User: My target is a minor capsid protein from Lactobacillales, possibly just one domain of it, and my binder is an antibody Fv. What site does it recognise?

Target: MVYYHLPPIRVFPHSIIYRQKTGEEDYQKPEYKDTPISNVCFNLSSTFSRGGNNSSDKAPNASITMFYRYCGELSKFETDNLVVFQGKEYNIVLAKELVLNGESIGWRLEVV

Starting design: VH: QVQLQQSGPRLVRPSQTLSLTCAISGDTSNIDFDGWSWIRQSPSRGLEWLGRTYLLTSEGNDYAVSVKSRITVNPDTSRNQFTLQLNSVTPEDTALYYCARGLPPSSDGSFDYWGQGTLVTVSS VL: QSALTQPASVSGSPGQSITISCTGTSSDIGDGDSVSWYQQHPDKAPKVLLYDVDERLSGVSSRFSGSKSGNTASLTISGLQAEDQADYHCSSLASNARQVFGGGTKLTVL

The two are predicted to dock like this:
Amino acid sequence: MVYYHLPPIRVFPHSIIYRQKTGEEDYQKPEYKDTPISNVCFNLSSTFSRGGNNSSDKAPNASITMFYRYCGELSKFETDNLVVFQGKEYNIVLAKELVLNGESIGWRLEVV
Amino acid sequence: QVQLQQSGPRLVRPSQTLSLTCAISGDTSNIDFDGWSWIRQSPSRGLEWLGRTYLLTSEGNDYAVSVKSRITVNPDTSRNQFTLQLNSVTPEDTALYYCARGLPPSSDGSFDYWGQGTLVTVSS
Amino acid sequence: QSALTQPASVSGSPGQSITISCTGTSSDIGDGDSVSWYQQHPDKAPKVLLYDVDERLSGVSSRFSGSKSGNTASLTISGLQAEDQADYHCSSLASNARQVFGGGTKLTVL
Repeated sequence: MVYYHLPPIRVFPHSIIYRQKTGEEDYQKPEYKDTPISNVCFNLSSTFSRGGNNSSDKAPNASITMFYRYCGELSKFETDNLVVFQGKEYNIVLAKELVLNGESIGWRLEVV
Repeated sequence: QVQLQQSGPRLVRPSQTLSLTCAISGDTSNIDFDGWSWIRQSPSRGLEWLGRTYLLTSEGNDYAVSVKSRITVNPDTSRNQFTLQLNSVTPEDTALYYCARGLPPSSDGSFDYWGQGTLVTVSS
Repeated sequence: QSALTQPASVSGSPGQSITISCTGTSSDIGDGDSVSWYQQHPDKAPKVLLYDVDERLSGVSSRFSGSKSGNTASLTISGLQAEDQADYHCSSLASNARQVFGGGTKLTVL
């Protein structure tokens, strides 16, 4: 496994904040650790329901694709955590490690 | 294995827009890595690569110089599809149109899966 | 006028070897190792045989081999069989990530 192509870096112009819950004071306020991540691809969903009007429960609102080659080191992503993009919080509902020929090369998140 | 299924009208009038859709199914586990191209074939010009998208965003697309002013390839990641739009067509755009996947990320100059082909005729 | 030049036709007899050339500029073919070769039977989509000049796709017979020298790539088919009668196309990833094709070669097996 010597060489692989990625989509060019111009496909990854976005930045996000990965927000990890690190603890909870009693019943009041969760504590978070925020990690800014640059050079990601944030892609909004265009899906709508069939049979008339849109439905609220069909698909993730967005996906986020990240490669270590462009983003640098990434921590493991977990579904109980959040992503902030352009001031809006999204809940992570799927976190999939991207593996090529047995080597981890990045992450794909699906968020709502 | 990946399957590419093409759809769209087969007859287009001169000056209108040619629009085709390619739907991707089967093993889509590496869909975020791959390049997805439109290629056409005619007796006078043979195979001619038109453009490529990475499905993530159209901002990273590459287009052949010969059609760059008239072509748009629109990815649709949520449906695992991508479309070709070729504006202002003339009879010289009559061809058999294919969509194709580039090889898995180890090589990006080859096309290992092709759609079934759509013969598009541009005629009054 | 394809960016890559191939002979229009080539012929051979069963059991013989033939070679199909593919020539371009240094920017279209000579500077890189991204040459691929496709076989196309009538009414079918092209099928990739070789990539990266000389790498066979899994399942492709070892009778197909490739090479490149300077601005010319070559596909060699040894032990010709009737089923090899088809059109053959070369392609390269040129500068600026553009893909270029040859004009195609019709192989006749006599």

Model: The site combines a proline-rich stretch near the target's N terminus with strands bearing the hydrophobic Phe67, Leu98 and Ile105. With each chain numbered sequentially, heavy-chain Phe33 rests on those three, Tyr54 lies against target Pro7 and Pro8, and Leu56 meets target Phe12 and Thr65. Heavy-chain Asp32 and Asp62 form salt bridges with target Arg108 and Arg10, respectively. All structures and binding effects here are computed, not measured.

User: Call the best design so far the template. Should heavy-chain F33W+G60R be avoided?

Model: Not necessarily; predicted binding is about the same. In CDR-H1, Trp33 keeps target Phe67 and Ile105 but trades Leu98 for Pro7. In CDR-H2, Gly60 uses its backbone to hydrogen-bond target Arg10, whereas Arg60 bonds to that residue's backbone and touches target Val11. The added bulk brings no net gain, so the template stays.

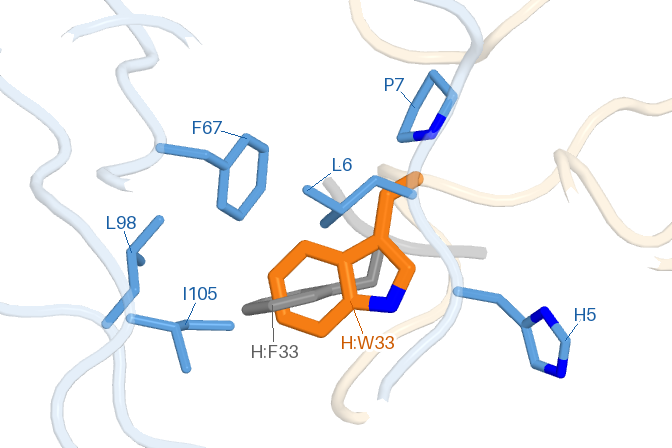
Heavy-chain F33W, with the old side chain gray, the new one orange, and target residues including Pro7, Phe67 and Ile105 blue. The close-ups each come from a single predicted structure, whose polar contacts are dashed; the discussion ignores those that don't recur across predictions.

User: What happens to binding with heavy-chain Y54H+G60R?

Model: It is predicted to weaken. The variant cannot be placed reliably, so its contacts are unknown. Since G60R is tolerated alongside F33W, suspicion falls on His54, whose smaller, more polar ring may cover target Pro7 and Pro8 less well than tyrosine.

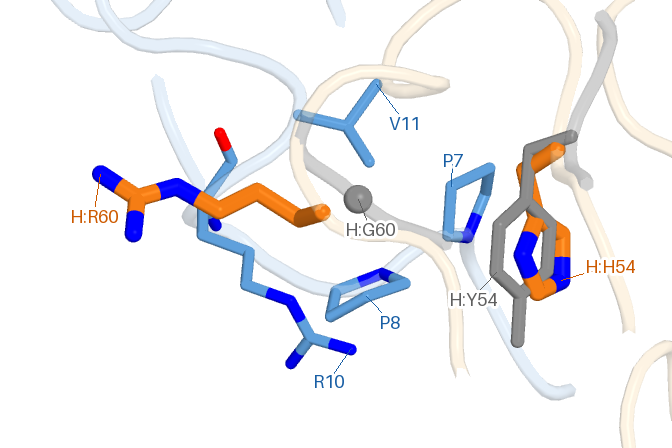
Heavy-chain Y54H+G60R laid onto the template's pose, near target Pro7, Pro8, Arg10 and Val11.

User: With heavy-chain P105V+S107G, is binding tightened or loosened?

Model: Tightened, according to the prediction, and this becomes the template. In CDR-H3, Val105 exchanges proline's backbone hydrogen bond with target His5 for hydrophobic contact with target Leu100. Gly107, like the serine, only grazes that histidine. Elsewhere, heavy-chain Phe33 gains target Pro7, and the heavy-chain Glu59 backbone bonds to target Arg10. A more flexible loop may settle better, though either mutation could be responsible.

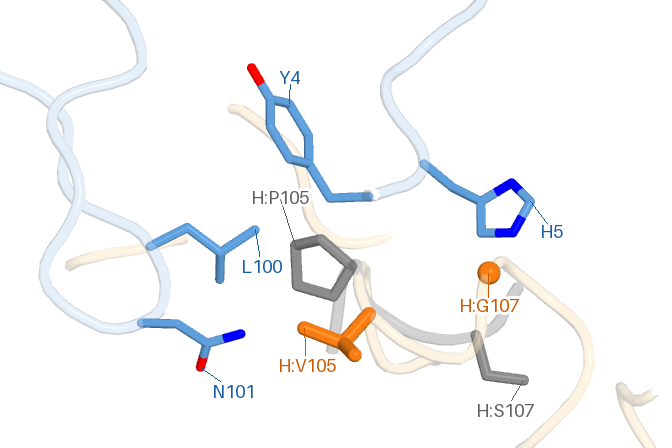
Heavy-chain P105V+S107G beside target Tyr4, His5, Leu100 and Asn101.

User: Is heavy-chain T57F+V105L favourable or unfavourable for binding?

Model: Unfavourable, as modelled. Where Thr57 touches only target Val11, Phe57 also spreads over target Pro7, Phe12, Cys41 and Thr65. Leu105 keeps target Leu100 and adds Asn101. However, heavy-chain Leu56 loses target Val11, Phe12 and Thr65, suggesting that the new ring displaces a well-seated neighbour.

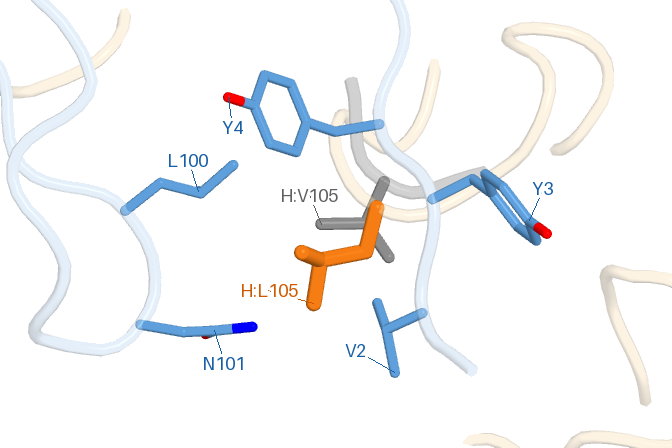
Heavy-chain V105L near target Tyr4, Leu100 and Asn101.

User: Does the heavy-chain I31Q+L56K variant bind more tightly or more loosely than the template?

Model: More loosely, by the prediction. Position 31 makes no lasting contact either way. Lys56 retains leucine's backbone hydrogen bond to target Asn43 but gives up target Val11, Phe12 and Thr65. A charged side chain probably suits this largely nonpolar patch poorly.

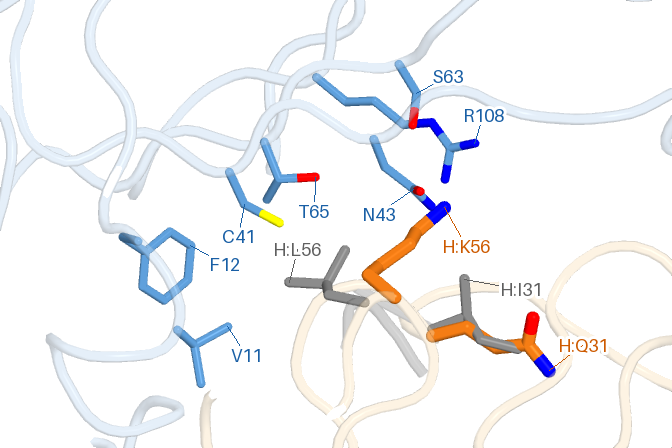
Heavy-chain I31Q+L56K with target Val11, Phe12, Asn43 and Thr65.

User: Should heavy-chain S29W+G60D be avoided?

Model: Yes, predicted binding drops sharply. In the template, Ser29 just brushes target Lys96 and the Gly60 backbone bonds to target Arg10; the variant has no dependable placement. An aspartate near arginine sounds attractive, but it may not fit, or the tryptophan may crowd CDR-H1. The cause remains open.

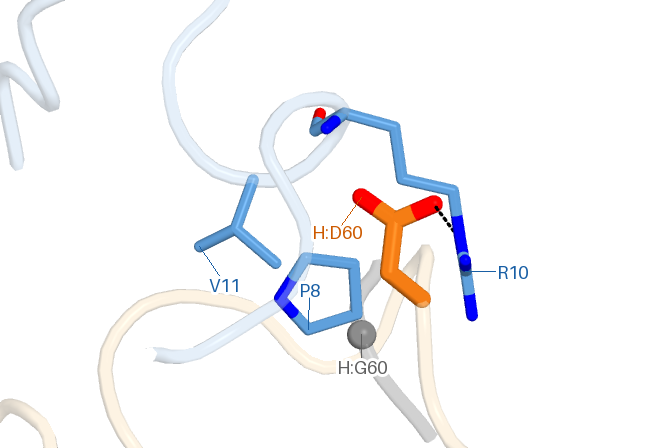
Heavy-chain G60D beside target Pro8, Arg10 and Val11.

User: What happens if we go with heavy-chain D32Q+L55T?

Model: Binding is expected to get much weaker, and no trustworthy arrangement emerges. Neutral glutamine cannot reproduce the salt bridge from Asp32 to target Arg108, a plausible cost. Leu55 has no stable target contact, although replacing it could reshape CDR-H2.

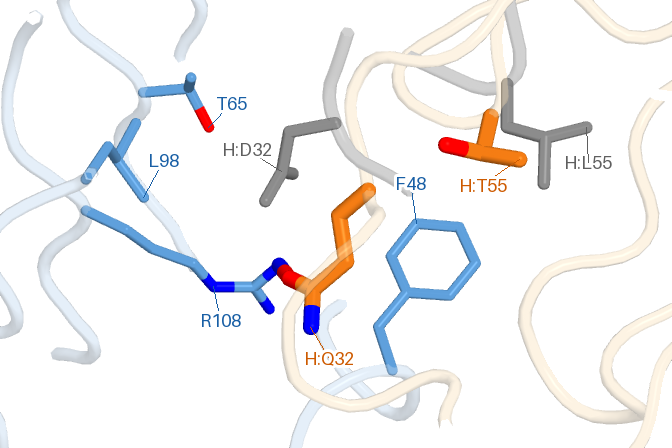
Heavy-chain D32Q+L55T with target Phe48, Thr65, Leu98 and Arg108.

User: Does heavy-chain F33A+G60K tighten or loosen binding?

Model: It tightens predicted binding, and both mutations enter the template. Of phenylalanine's target partners, Pro7, Phe67, Leu100 and Ile105, Ala33 keeps only Phe67. Lys60 preserves the backbone bond to target Arg10 and leans on target Val11.

Heavy-chain Tyr54 also reaches that valine as heavy-chain Thr57 leaves it. The heavy-chain Val105 backbone bonds to target His5, while heavy-chain Glu59 and Asn61 lose backbone bonds to target Arg10. Removing the ring may let the loops reseat, but the lysine's contribution cannot be separated.

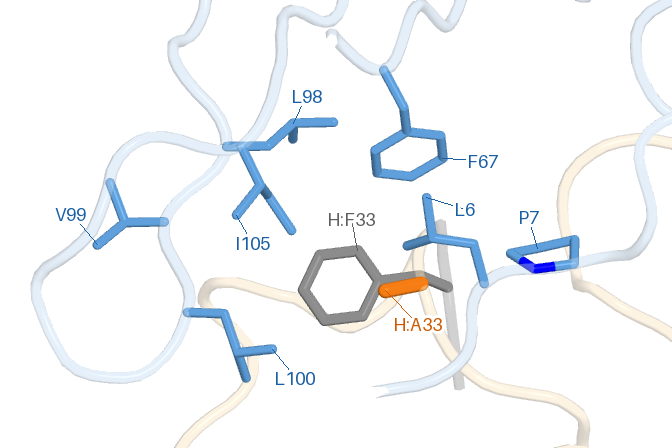
Heavy-chain F33A among target Pro7, Phe67, Leu100 and Ile105.

User: State whether heavy-chain D32E+L56I with light-chain Q99L is favourable or unfavourable.

Model: Favourable in the prediction, so all three join the template. Glu32, one carbon longer than aspartate, keeps target Thr65, adds target Leu98 and forms salt bridges with target Lys96 as well as Arg108. Ile56 loses the backbone bond to target Asn43 but adds target Cys41 to leucine's hydrophobic patch. Light-chain position 99 makes no consistent contact before or after.

New hydrogen bonds link heavy-chain Thr28, Asn30 and Thr77 to target Lys96, the Val99 backbone and Arg108, respectively. Glutamate's reach plausibly helps anchor CDR-H1, though no mutation is tested alone.

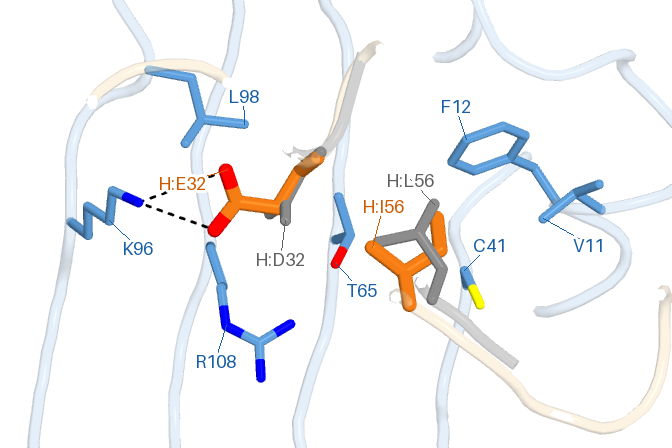
Heavy-chain D32E+L56I with target Val11, Phe12, Cys41, Lys96 and Arg108.

User: Compared with the template, does heavy-chain S29E+E32D+S106D bind more tightly or more loosely?

Model: Far more loosely, as computed. Asp32 retains only the salt bridge to target Arg108. Glu29 touches target Val99 but lacks serine's hydrogen bond to its backbone, and Asp106 loses serine's faint contact with target His5. The bonds from heavy-chain Thr28, Asn30 and Thr77 vanish too, consistent with a network that depends on Glu32, Ser29 or both.

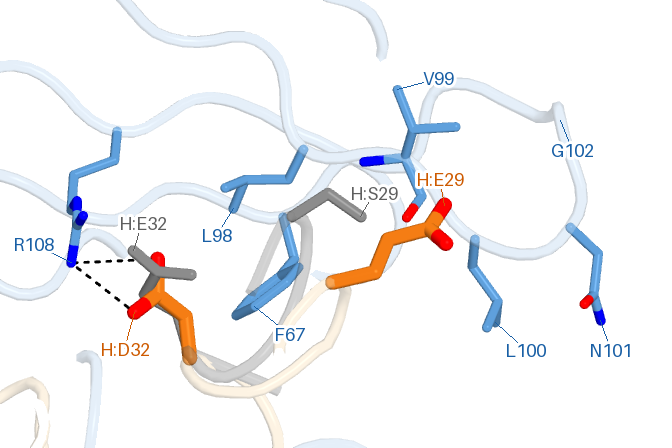
Heavy-chain S29E+E32D near target Leu98, Val99 and Arg108.

User: Should heavy-chain A33I+Y54D+G107T be avoided?

Model: Yes, modelled binding falls steeply, with no reliable geometry to inspect. Asp54 puts a charge where tyrosine covers the nonpolar target Pro7, Pro8 and Val11, a likely penalty. Ile33 and Thr107 also add branched bulk near target Phe67 and His5, respectively, so the blame may be shared.

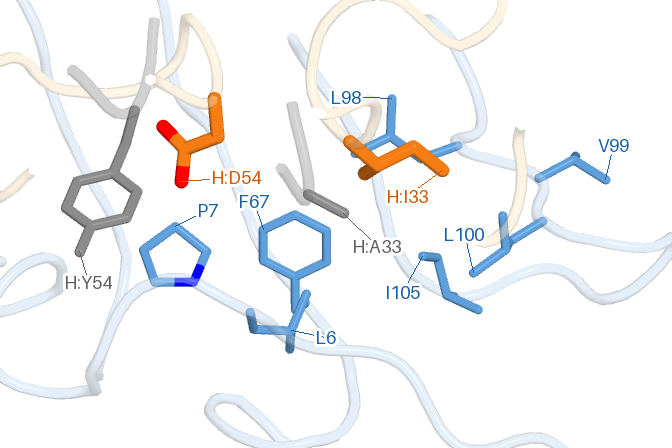
Heavy-chain A33I+Y54D with target Pro7, Phe67, Leu98 and Ile105.

User: What happens to binding with heavy-chain S29W+N30W+G107Q?

Model: It is predicted to weaken greatly. Trp29 lies on target Leu100 and Ile105, and Trp30 on target Phe67, but both positions forfeit their hydrogen bonds to the target Val99 backbone. Gln107 loses the glancing contact with target His5.

Although heavy-chain Lys60 gains target Pro13, heavy-chain Ala33 leaves target Phe67, and heavy-chain Thr28 and Thr77 lose their hydrogen bonds. Extra hydrophobic contact apparently cannot replace this polar network.

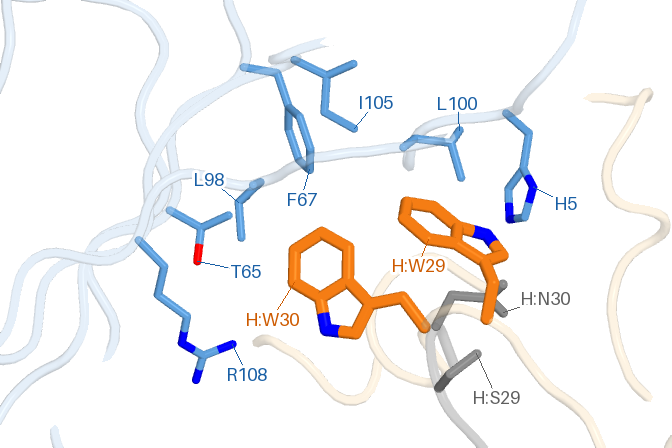
Heavy-chain S29W+N30W, with the old binder laid onto the new pose, near target Phe67, Leu100 and Ile105.

User: With heavy-chain A33G+V105I, is binding tightened or loosened?

Model: Greatly loosened, going by the prediction. Without alanine's methyl group, Gly33 loses target Phe67 and merely skims target His5, Leu6 and Pro7. Ile105 lacks valine's backbone bond to target His5. Heavy-chain Ile56 gains a backbone bond to target Asn43, but heavy-chain Thr28, Ser29 and Asn30 all lose their hydrogen bonds. Glycine may leave CDR-H1 too mobile, or isoleucine may shift CDR-H3.

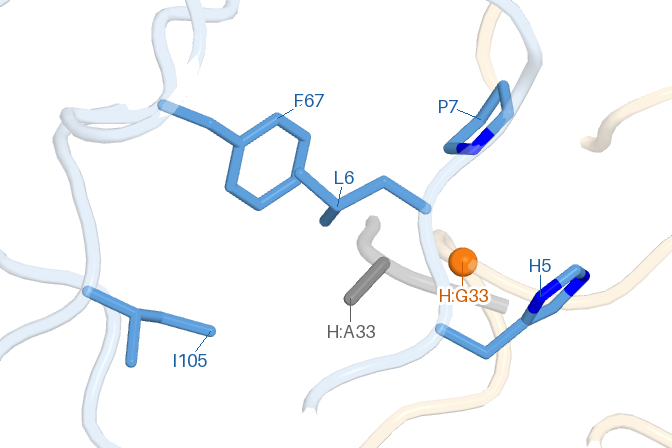
Heavy-chain A33G beside target His5, Leu6, Pro7 and Phe67.

User: Is heavy-chain Y54P+I56T favourable or unfavourable?

Model: Strongly unfavourable for predicted binding, and how the variant sits is uncertain. Pro54 removes the aromatic ring from target Pro7, Pro8 and Val11 and constrains the backbone. Thr56 is smaller and more polar than the isoleucine covering target Val11, Phe12, Cys41 and Thr65. Either could undermine CDR-H2.

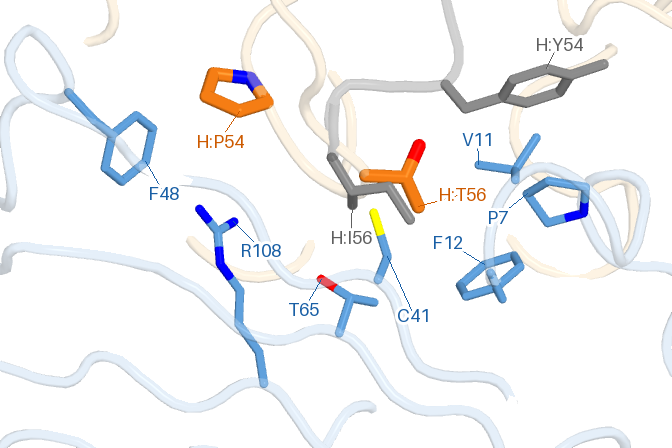
Heavy-chain Y54P+I56T with target Pro7, Val11, Phe12, Cys41 and Thr65.

User: Does heavy-chain Y54L+S106D bind more tightly or more loosely than the template?

Model: Much more loosely, as modelled, and without a convincing placement. Leu54 is hydrophobic but lacks the flat ring that probably suits target Pro7 and Pro8. Ser106 hardly contacts target His5, yet both variants carrying S106D fare badly, so that charge may also contribute.

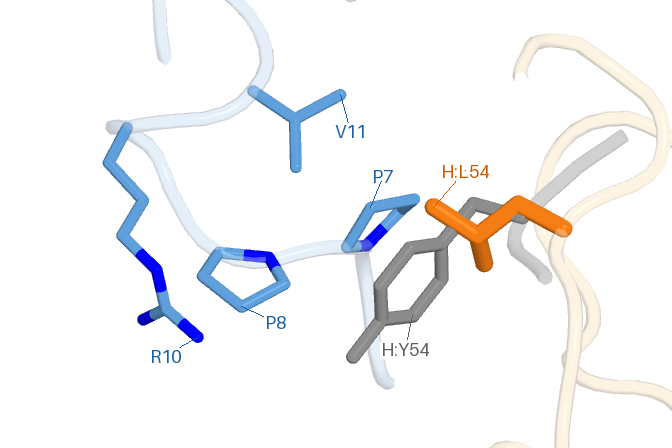
Heavy-chain Y54L near target Pro7, Pro8, Arg10 and Val11.

User: Which design comes out best overall?

Model: The one carrying heavy-chain D32E+F33A+L56I+G60K+P105V+S107G and light-chain Q99L. It is predicted to bind far better than the start, with moderate confidence in its interface.

Final design: VH: QVQLQQSGPRLVRPSQTLSLTCAISGDTSNIEADGWSWIRQSPSRGLEWLGRTYLITSEKNDYAVSVKSRITVNPDTSRNQFTLQLNSVTPEDTALYYCARGLPVSGDGSFDYWGQGTLVTVSS VL: QSALTQPASVSGSPGQSITISCTGTSSDIGDGDSVSWYQQHPDKAPKVLLYDVDERLSGVSSRFSGSKSGNTASLTISGLQAEDQADYHCSSLASNARLVFGGGTKLTVL

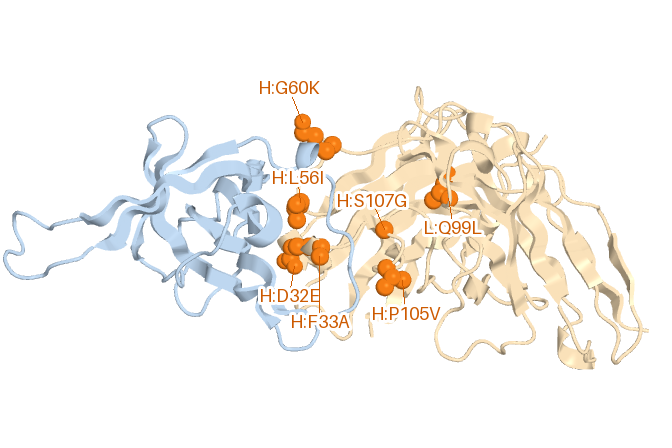
The final complex, with the target pale blue, the binder pale orange, and side chains that differ from the start as orange spheres.

User: What does this target want from a binder?

Model: The predictions favour an interface carried by the heavy chain, though mutations come in groups and individual preferences are inferred. In CDR-H1, they favour a long acidic Glu32 bridging target Lys96 and Arg108, small polar Ser29 and Asn30 bonding to the target Val99 backbone, and a compact Ala33 on target Phe67.

In CDR-H2, they favour aromatic Tyr54 against the target's prolines, an aliphatic residue at 56 against target Val11 and Phe12, and Lys60 alongside target Arg10, which pairs with framework Asp62. In CDR-H3, Pro104 and Val105 hold target His5 through their backbones.

The predictions discourage replacing heavy-chain Tyr54, making position 56 polar, removing the charge at 32, trimming 33 to glycine, putting aspartate at 60 or 106, or enlarging 29, 30, 57, 105 or 107. They favour side chains that fit while preserving their neighbours' contacts over those that simply cover more surface.